# Residue swaps in a minibinder against a Mesorhizobium PepSY domain-containing protein

The binder covers a surface of the Mesorhizobium PepSY domain-containing protein where strands, a helix and neighbouring loops meet, mixing nonpolar side chains with acidic ones. It is a 74-residue minibinder that reaches this surface with its N-terminal loop and its first and third helices.

Target sequence: MVRYHVDELYGEEVVASVDTDAYDALGAVEAVTGKVAYPRAVQQQQHWFRVIDEDGSIYEFNLDENLQVVDFAK

Starting binder sequence: SSGALTEEEFRIMLKAEEARKVIETLEELDYYFNEIREEIERSNFSEKSKEKLIKLLDMMRGRNRRRLLAREAQ

Here is the predicted structure of the unmutated complex.
């Protein structure tokens, strides 16, 4: 496991920050929130998470609570 | 920012999130995630974008693999 810094944001405002251990940046968000996360699209700005690893790489995520299901089977 | 996805990048990653909801076995996991990886490789995204997408895809695959393995160990 690796140490991550996780910021919770609304728009541009950081409302919480925590450090956690996880297997990867996505896992860090899910460990902090207890919810399923997915990569953030640039147009999704309301409630999101920023993860910074020990190398300084930045990853951005949203929670899956409102994703619309797309059927892969035809 | 460099951490957020464009709309086109996000649409590809959304396929991985939708696949997560229907995958029940490790074989299905590899089938769906390998298909998405090939779509990324075939795309006209820049090499830097492909690298970012593959890193995110691998995080999502790892999450699913750990969940499936934990379920089978019960």
């Amino acid at each position: 496991m690796v140490r991550y810094h996780v910021d919770e944001l609304y728009g541009e405002e950081v409302v919480a920050s925590v450090d956690t251990d996880a297997y990867d940046a996505l896992g860090a968000v899910e460990a902090v929130t207890g919810k399923v996360a997915y990569p953030r699209a640039v147009q999704q700005q309301q409630h999101w998470f920023r993860v910074i690893d020990e190398d300084g790489s930045i990853y951005e995520f949203n929670l899956d609570e409102n994703l619309q299901v797309v059927d892969f089977a035809k | 920012s460099s951490g957020a996805l464009t709309e086109e990048e996000f649409r590809i990653m959304l396929k991985a999130e939708e696949a997560r909801k229907v995958i029940e076995t490790l074989e299905e996991l590899d089938y769906y995630f390998n298909e998405i990886r090939e779509e990324i490789e075939r795309s006209n995204f820049s090499e830097k974008s492909k690298e970012k997408l593959i890193k995110l895809l691998d995080m999502m695959r790892g999450r699913n693999r750990r969940r499936l393995l934990a379920r089978e160990a019960q």

All structures and outcomes here come from computed predictions of the interface, not from measurements. Each trial applies its swaps to the best design so far.

## Trial 1: E18->R

E18->R, in binder helix 1, is predicted to leave binding about the same. The glutamate has no steady target contact, whereas the arginine forms a salt bridge with target D71. The new pair brings no evident benefit, perhaps because water competes for both charges, and E18 stays.

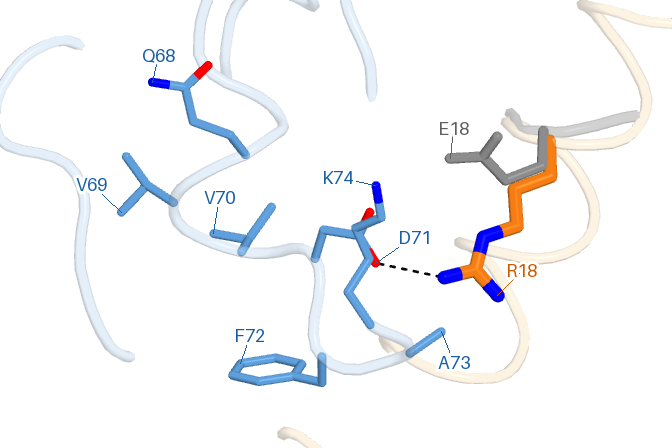
E18->R is shown near target D71, with the old side chain gray, the new one orange and target residues blue. These views use one predicted model apiece and draw its polar contacts as dashes; some don't hold up in repeat predictions, and the text doesn't count them.

## Trial 2: K52->R

In helix 3, K52->R is predicted to strengthen binding. The lysine makes no lasting contact with the target, and the arginine only grazes target I58, so the contacts explain little of the gain. R52 is carried forward.

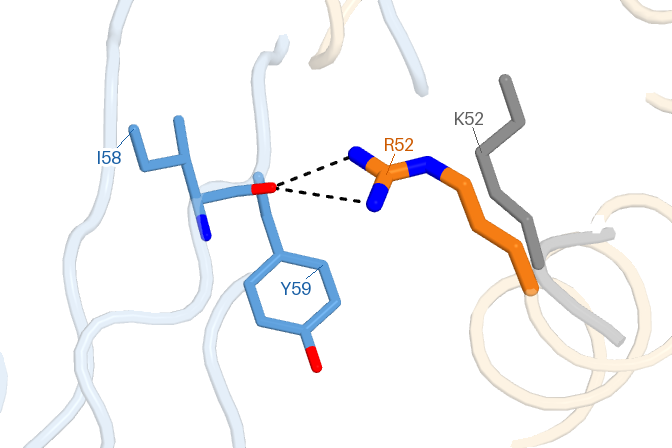
K52->R is shown beside target I58 and Y59.

## Trial 3: R20->V

The helix 1 swap R20->V is predicted to destabilize the complex. The arginine rests against target V36 and pairs with target D64, while the short, uncharged valine does neither. Other contacts also lapse, including binder K21 with target D64 and binder L14 with target L67. Arginine's reach and charge probably help seat this helix, and R20 is kept.

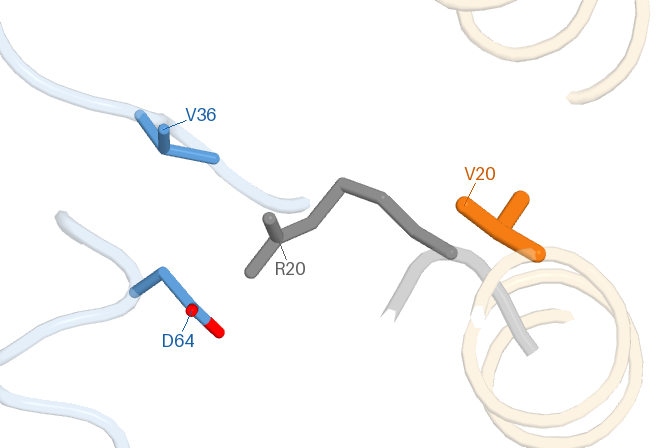
R20->V is shown with target V36 and D64.

## Trial 4: R20->V/R63->E

Together, R20->V/R63->E are predicted to weaken binding greatly. The variant cannot be placed reliably on the target. In the best design so far, R63 of helix 3 lies against target L26, forms a salt bridge with target E30 and hydrogen-bonds to the backbone of target A37. Because the pair fares worse than R20->V alone, the charge reversal probably adds harm by repelling E30. Both swaps are discarded.

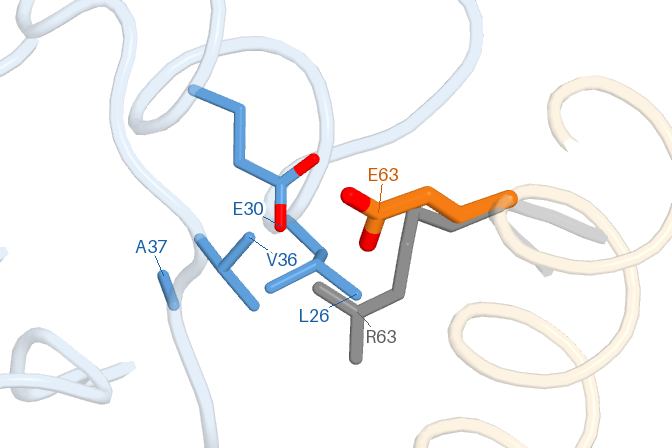
R63->E is overlaid on the earlier design's pose, near target L26, E30 and A37.

## Trial 5: F10->S/R66->M

F10->S/R66->M, in helices 1 and 3, is predicted to destabilize the complex severely. Binder F10 nestles among target Y38, A41, Q44, V70 and F72, whereas serine merely brushes A41. At binder position 66, methionine gives up the arginine's contact with target Y23. Removing a large ring from a mostly nonpolar patch is a plausible cause, though the trial does not separate the swaps. Neither is kept.

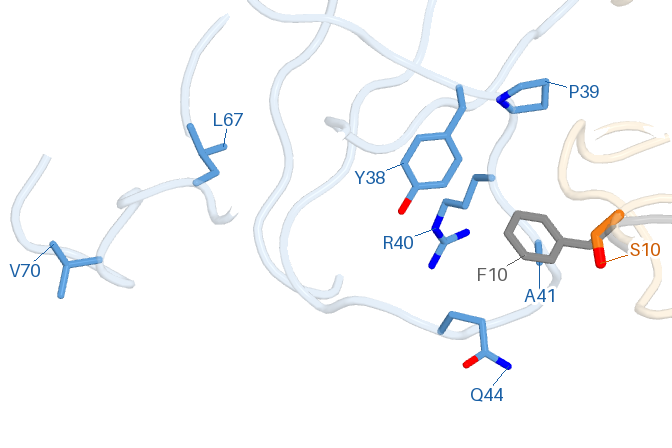
F10->S is shown among target Y38, A41, Q44 and V70.

## Trial 6: L5->E/R52->S

Binding is predicted to weaken sharply with L5->E/R52->S, and no dependable arrangement of the complex emerges. Before the swaps, L5 in the binder's N-terminal loop lies against target P39 and R40, and its backbone hydrogen-bonds to those of target R40 and V42. Binder R52 only skims target I58. A carboxylate against the nonpolar proline ring is probably costly, but losing the favourable R52 may contribute too. The best design so far is unchanged.

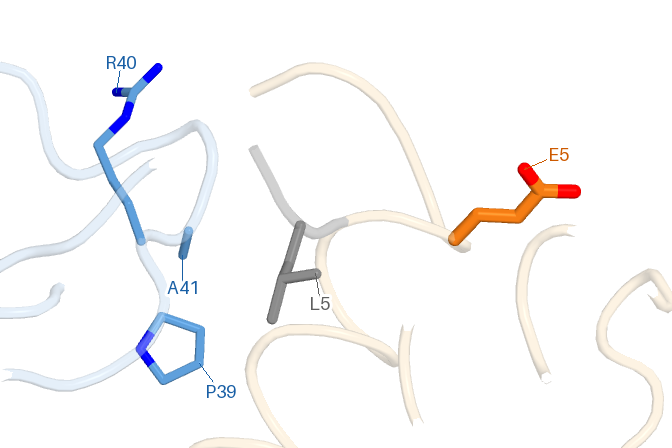
L5->E is overlaid on the earlier design's pose, beside target P39, R40 and A41.

## Trial 7: K21->G

K21->G in helix 1 makes little difference to predicted binding. Glycine removes the lysine's salt bridge with target D64, which therefore seems dispensable, possibly because binder R20 pairs with the same aspartate. The swap is not adopted.

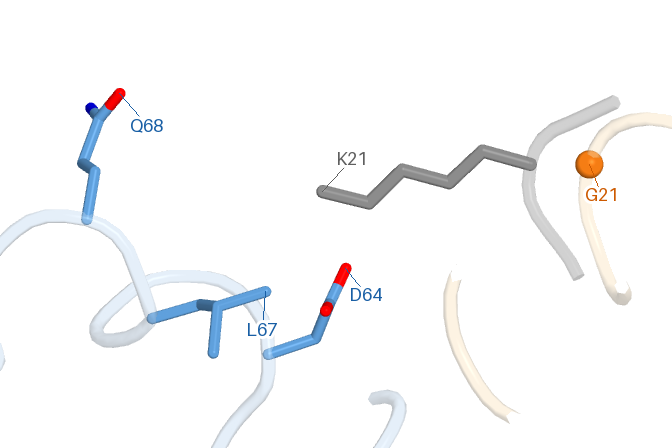
K21->G is shown near target D64, L67 and Q68.

## Trial 8: A4->Y

In the N-terminal loop, A4->Y is predicted to weaken binding. The alanine touches target V42, and its backbone hydrogen-bonds to target E60. Tyrosine spreads over target R40, A41 and V42 but loses that bond. Farther away, binder arginines gain contact with target F72, while binder L5, L14 and E17 lose contact with target R40, L67 and Y38, respectively. The bulky ring may shift the binder's seating, and A4 remains.

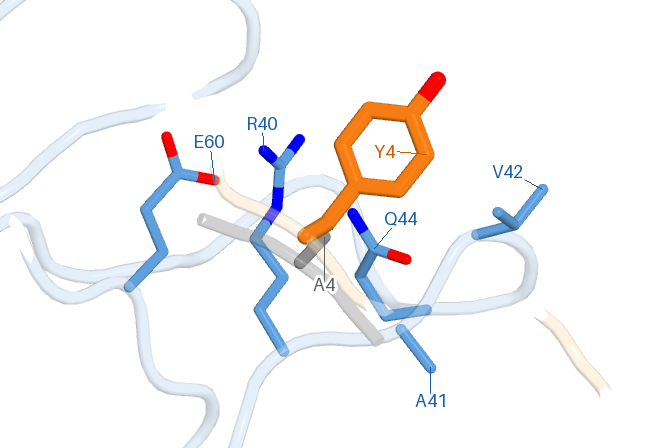
A4->Y is shown with target R40, A41, V42 and E60.

## Trial 9: R66->Q

The complex is predicted to be about as stable with R66->Q in helix 3. Glutamine lacks the arginine's contact with target Y23. Nearby, binder R63 loses its hydrogen bond to target A37 but meets target G27, and binder R67 reaches target V36. These changes may offset one another. The design keeps R66.

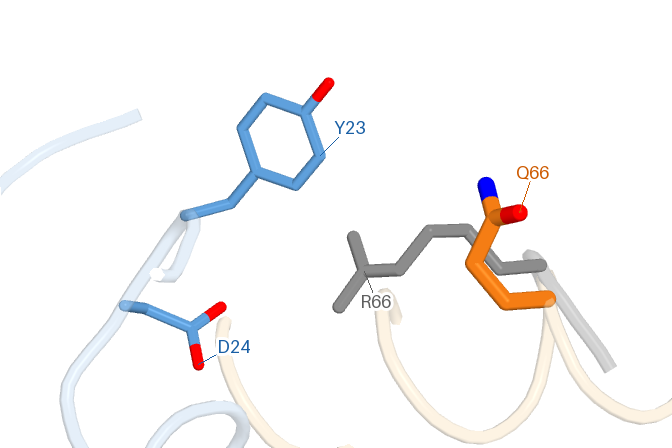
R66->Q is shown beside target Y23 and D24.

## Trial 10: A4->I

A4->I is predicted to destabilize the complex by a large margin. Isoleucine contacts target R40, A41 and Q43, giving up the alanine's contact with target V42 and its backbone bond to target E60. As with tyrosine, binder L5 parts from target R40 and binder L14 from target L67. Both results suggest that this loop position needs a small residue, and branching next to the backbone may be especially awkward. Alanine is retained.

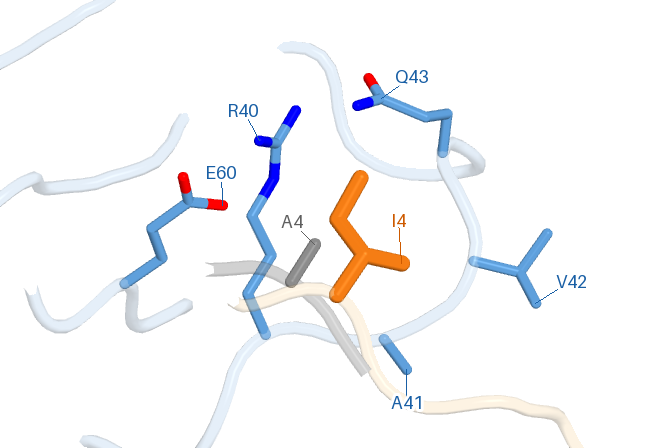
A4->I is shown with target R40, A41, V42, Q43 and E60.

## Trial 11: S2->P

S2->P, near the binder's N terminus, is predicted to stabilize the complex. Serine has no persistent partner, while proline settles against target I58. Its nonpolar ring suits the isoleucine and may also restrain a flexible end of the chain. P2 joins R52 in the best design so far.

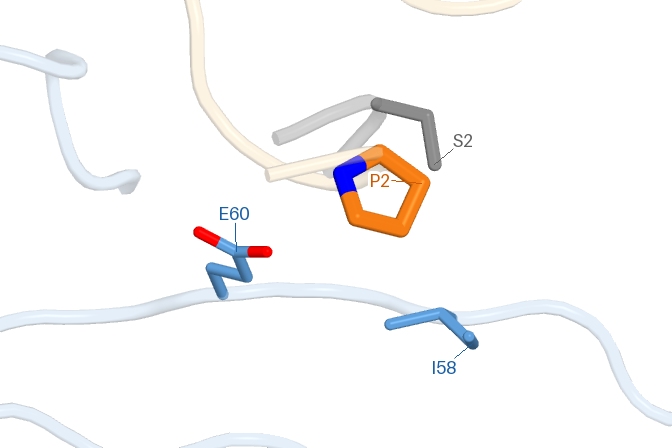
S2->P is shown near target I58 and E60.

## Trial 12: L69->E

Predicted binding is essentially unchanged by L69->E in helix 3. Neither side chain makes steady contact with the target, which probably explains why the added charge is tolerated. L69 stays.

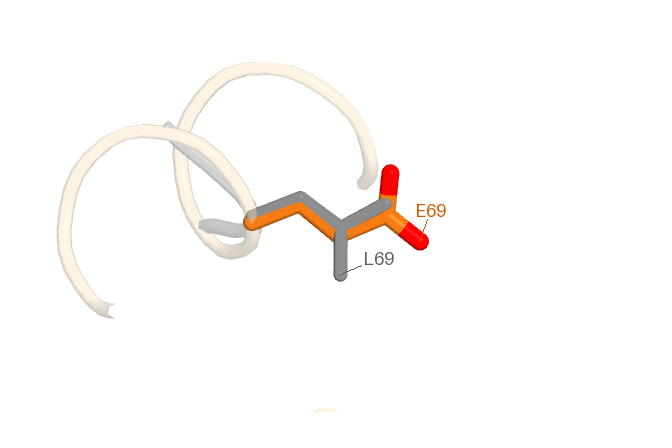
L69->E is shown with no target residue close enough to draw.

## Trial 13: L5->A

The loop swap L5->A is predicted to weaken binding drastically, leaving no reliable model of the complex. Alanine could in principle make the same backbone bonds to target R40 and V42, but it lacks the bulk that leucine sets against target P39. That packing likely holds the loop where those bonds can form. The swap is rejected.

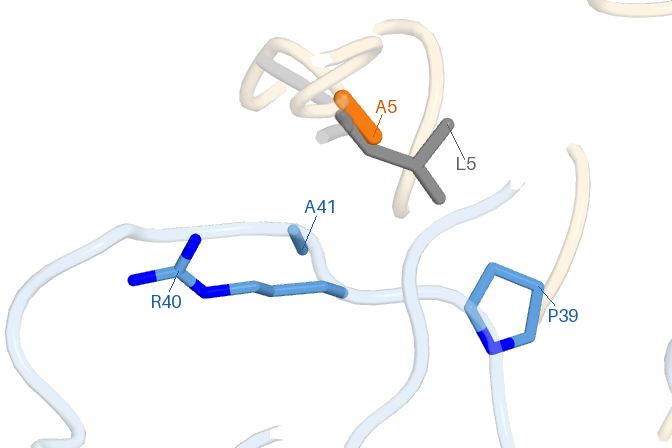
L5->A is overlaid on the earlier design's pose, next to target P39, R40 and A41.

## Trial 14: R11->K/E17->I

R11->K/E17->I, both in helix 1, is predicted to be roughly neutral. Neither residue at binder position 11 engages the target steadily. At position 17, isoleucine keeps the contact with target Y38 and removes a negative charge near target D64, while elsewhere binder L5 loses touch with target R40. Any relief from repulsion appears small or offset, and neither swap is carried forward.

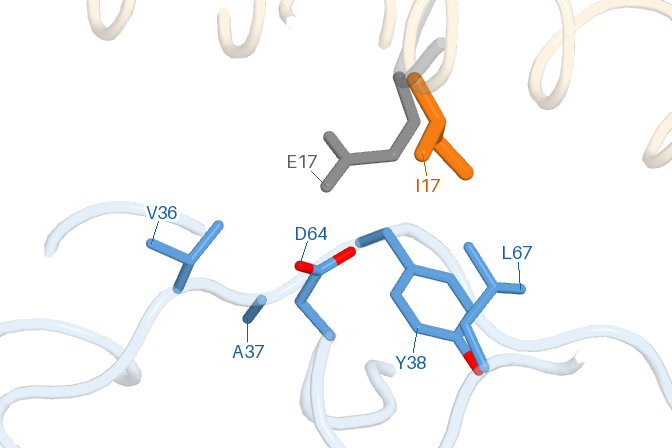
E17->I is shown near target Y38 and D64.

## Trial 15: L5->I/F10->L

Binding is predicted to strengthen with L5->I/F10->L. Binder I5 keeps the contact with target P39 and the backbone bonds to target R40 and V42, but leans on target A41 instead of R40. Binder L10 still meets target Y38, A41 and F72, though no longer Q44.

Binder L14 now also reaches target Y38 and F72, and binder G3 pairs with the backbone of target E60 as binder S1 and A4 lose their bonds to it. The reshaped nonpolar cluster may fit more closely, but neither swap can be credited alone. Both are carried forward.

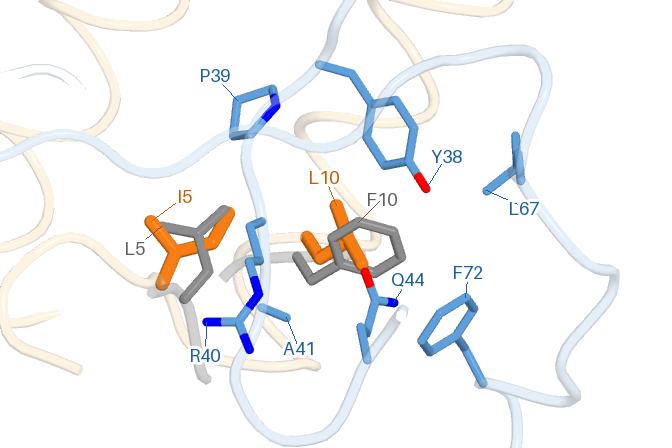
L5->I/F10->L is shown among target Y38, P39, R40, A41 and F72.

## Trial 16: G3->F

G3->F in the N-terminal loop is predicted to destabilize the complex. Phenylalanine lies against target I58 and E60, but the glycine's backbone hydrogen bonding to E60 disappears, as does the contact of binder P2 with I58. Glycine probably allows a close backbone approach that the new packing cannot replace, and it is kept.

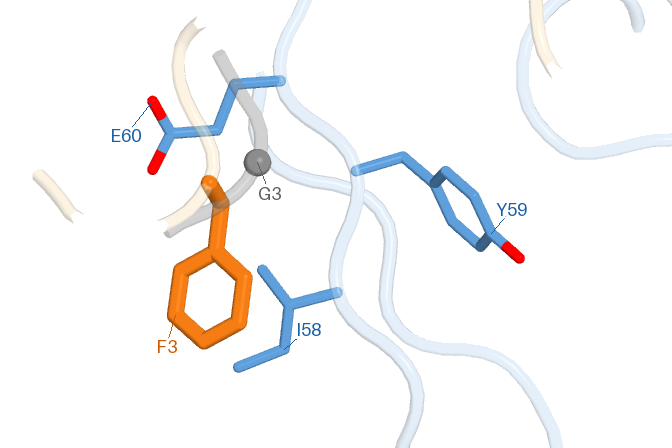
G3->F is shown beside target I58, Y59 and E60.

## Trial 17: M60->I

In helix 3, M60->I is predicted to weaken binding. Both side chains contact target L26 and P39, and the only loss is between binder R20 and target V36, so the contacts give no clear explanation. Flexible methionine may fit here better than branched isoleucine. M60 remains.

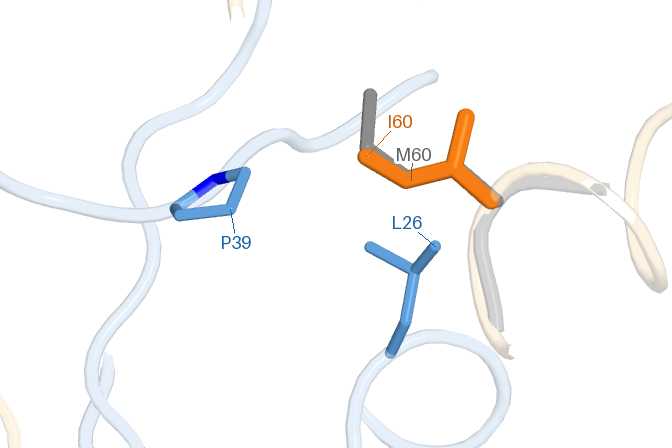
M60->I is shown with target L26 and P39.

## The design with S2->P/L5->I/F10->L/K52->R

The best design overall comes from trial 15 and carries S2->P/L5->I/F10->L/K52->R. It is predicted to bind far more strongly than the starting design.

Final binder sequence: SPGAITEEELRIMLKAEEARKVIETLEELDYYFNEIREEIERSNFSEKSKERLIKLLDMMRGRNRRRLLAREAQ

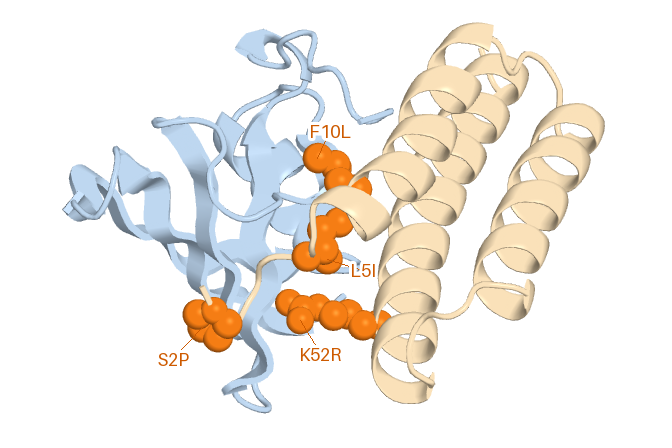
The whole final complex is shown with the target pale blue, the binder pale orange and side chains that differ from the start as orange spheres.

## What this target wants from a binder

The predictions favor an N-terminal loop whose backbone hydrogen-bonds to target R40, V42 and E60, with proline at binder position 2, glycine at 3 and a small residue such as alanine at 4. They also favor substantial nonpolar side chains at binder positions 5 and 10, which join binder L14 in covering target Y38, P39, A41 and F72. Isoleucine with leucine is the best pairing tried.

On helix 3, the favored design sets nonpolar L56, M59 and M60 against the patch around target L26, P39, Y59 and F61, although positions 56 and 59, like 14, are untested. Binder R20 and R63 complement target D64 and E30, and arginine is preferred to lysine at binder position 52 for unclear reasons.

The predictions disfavor bulk at binder positions 3 and 4, alanine at 5, valine at 20 and isoleucine at 60. Acidic residues at 5 or 63 and serine at 10 also look unfavourable, though each is tried only alongside another swap. The swaps tried at 11, 17, 18, 21 and 69, and glutamine at 66, change little, so a salt bridge gained or lost is not by itself a guide to predicted binding.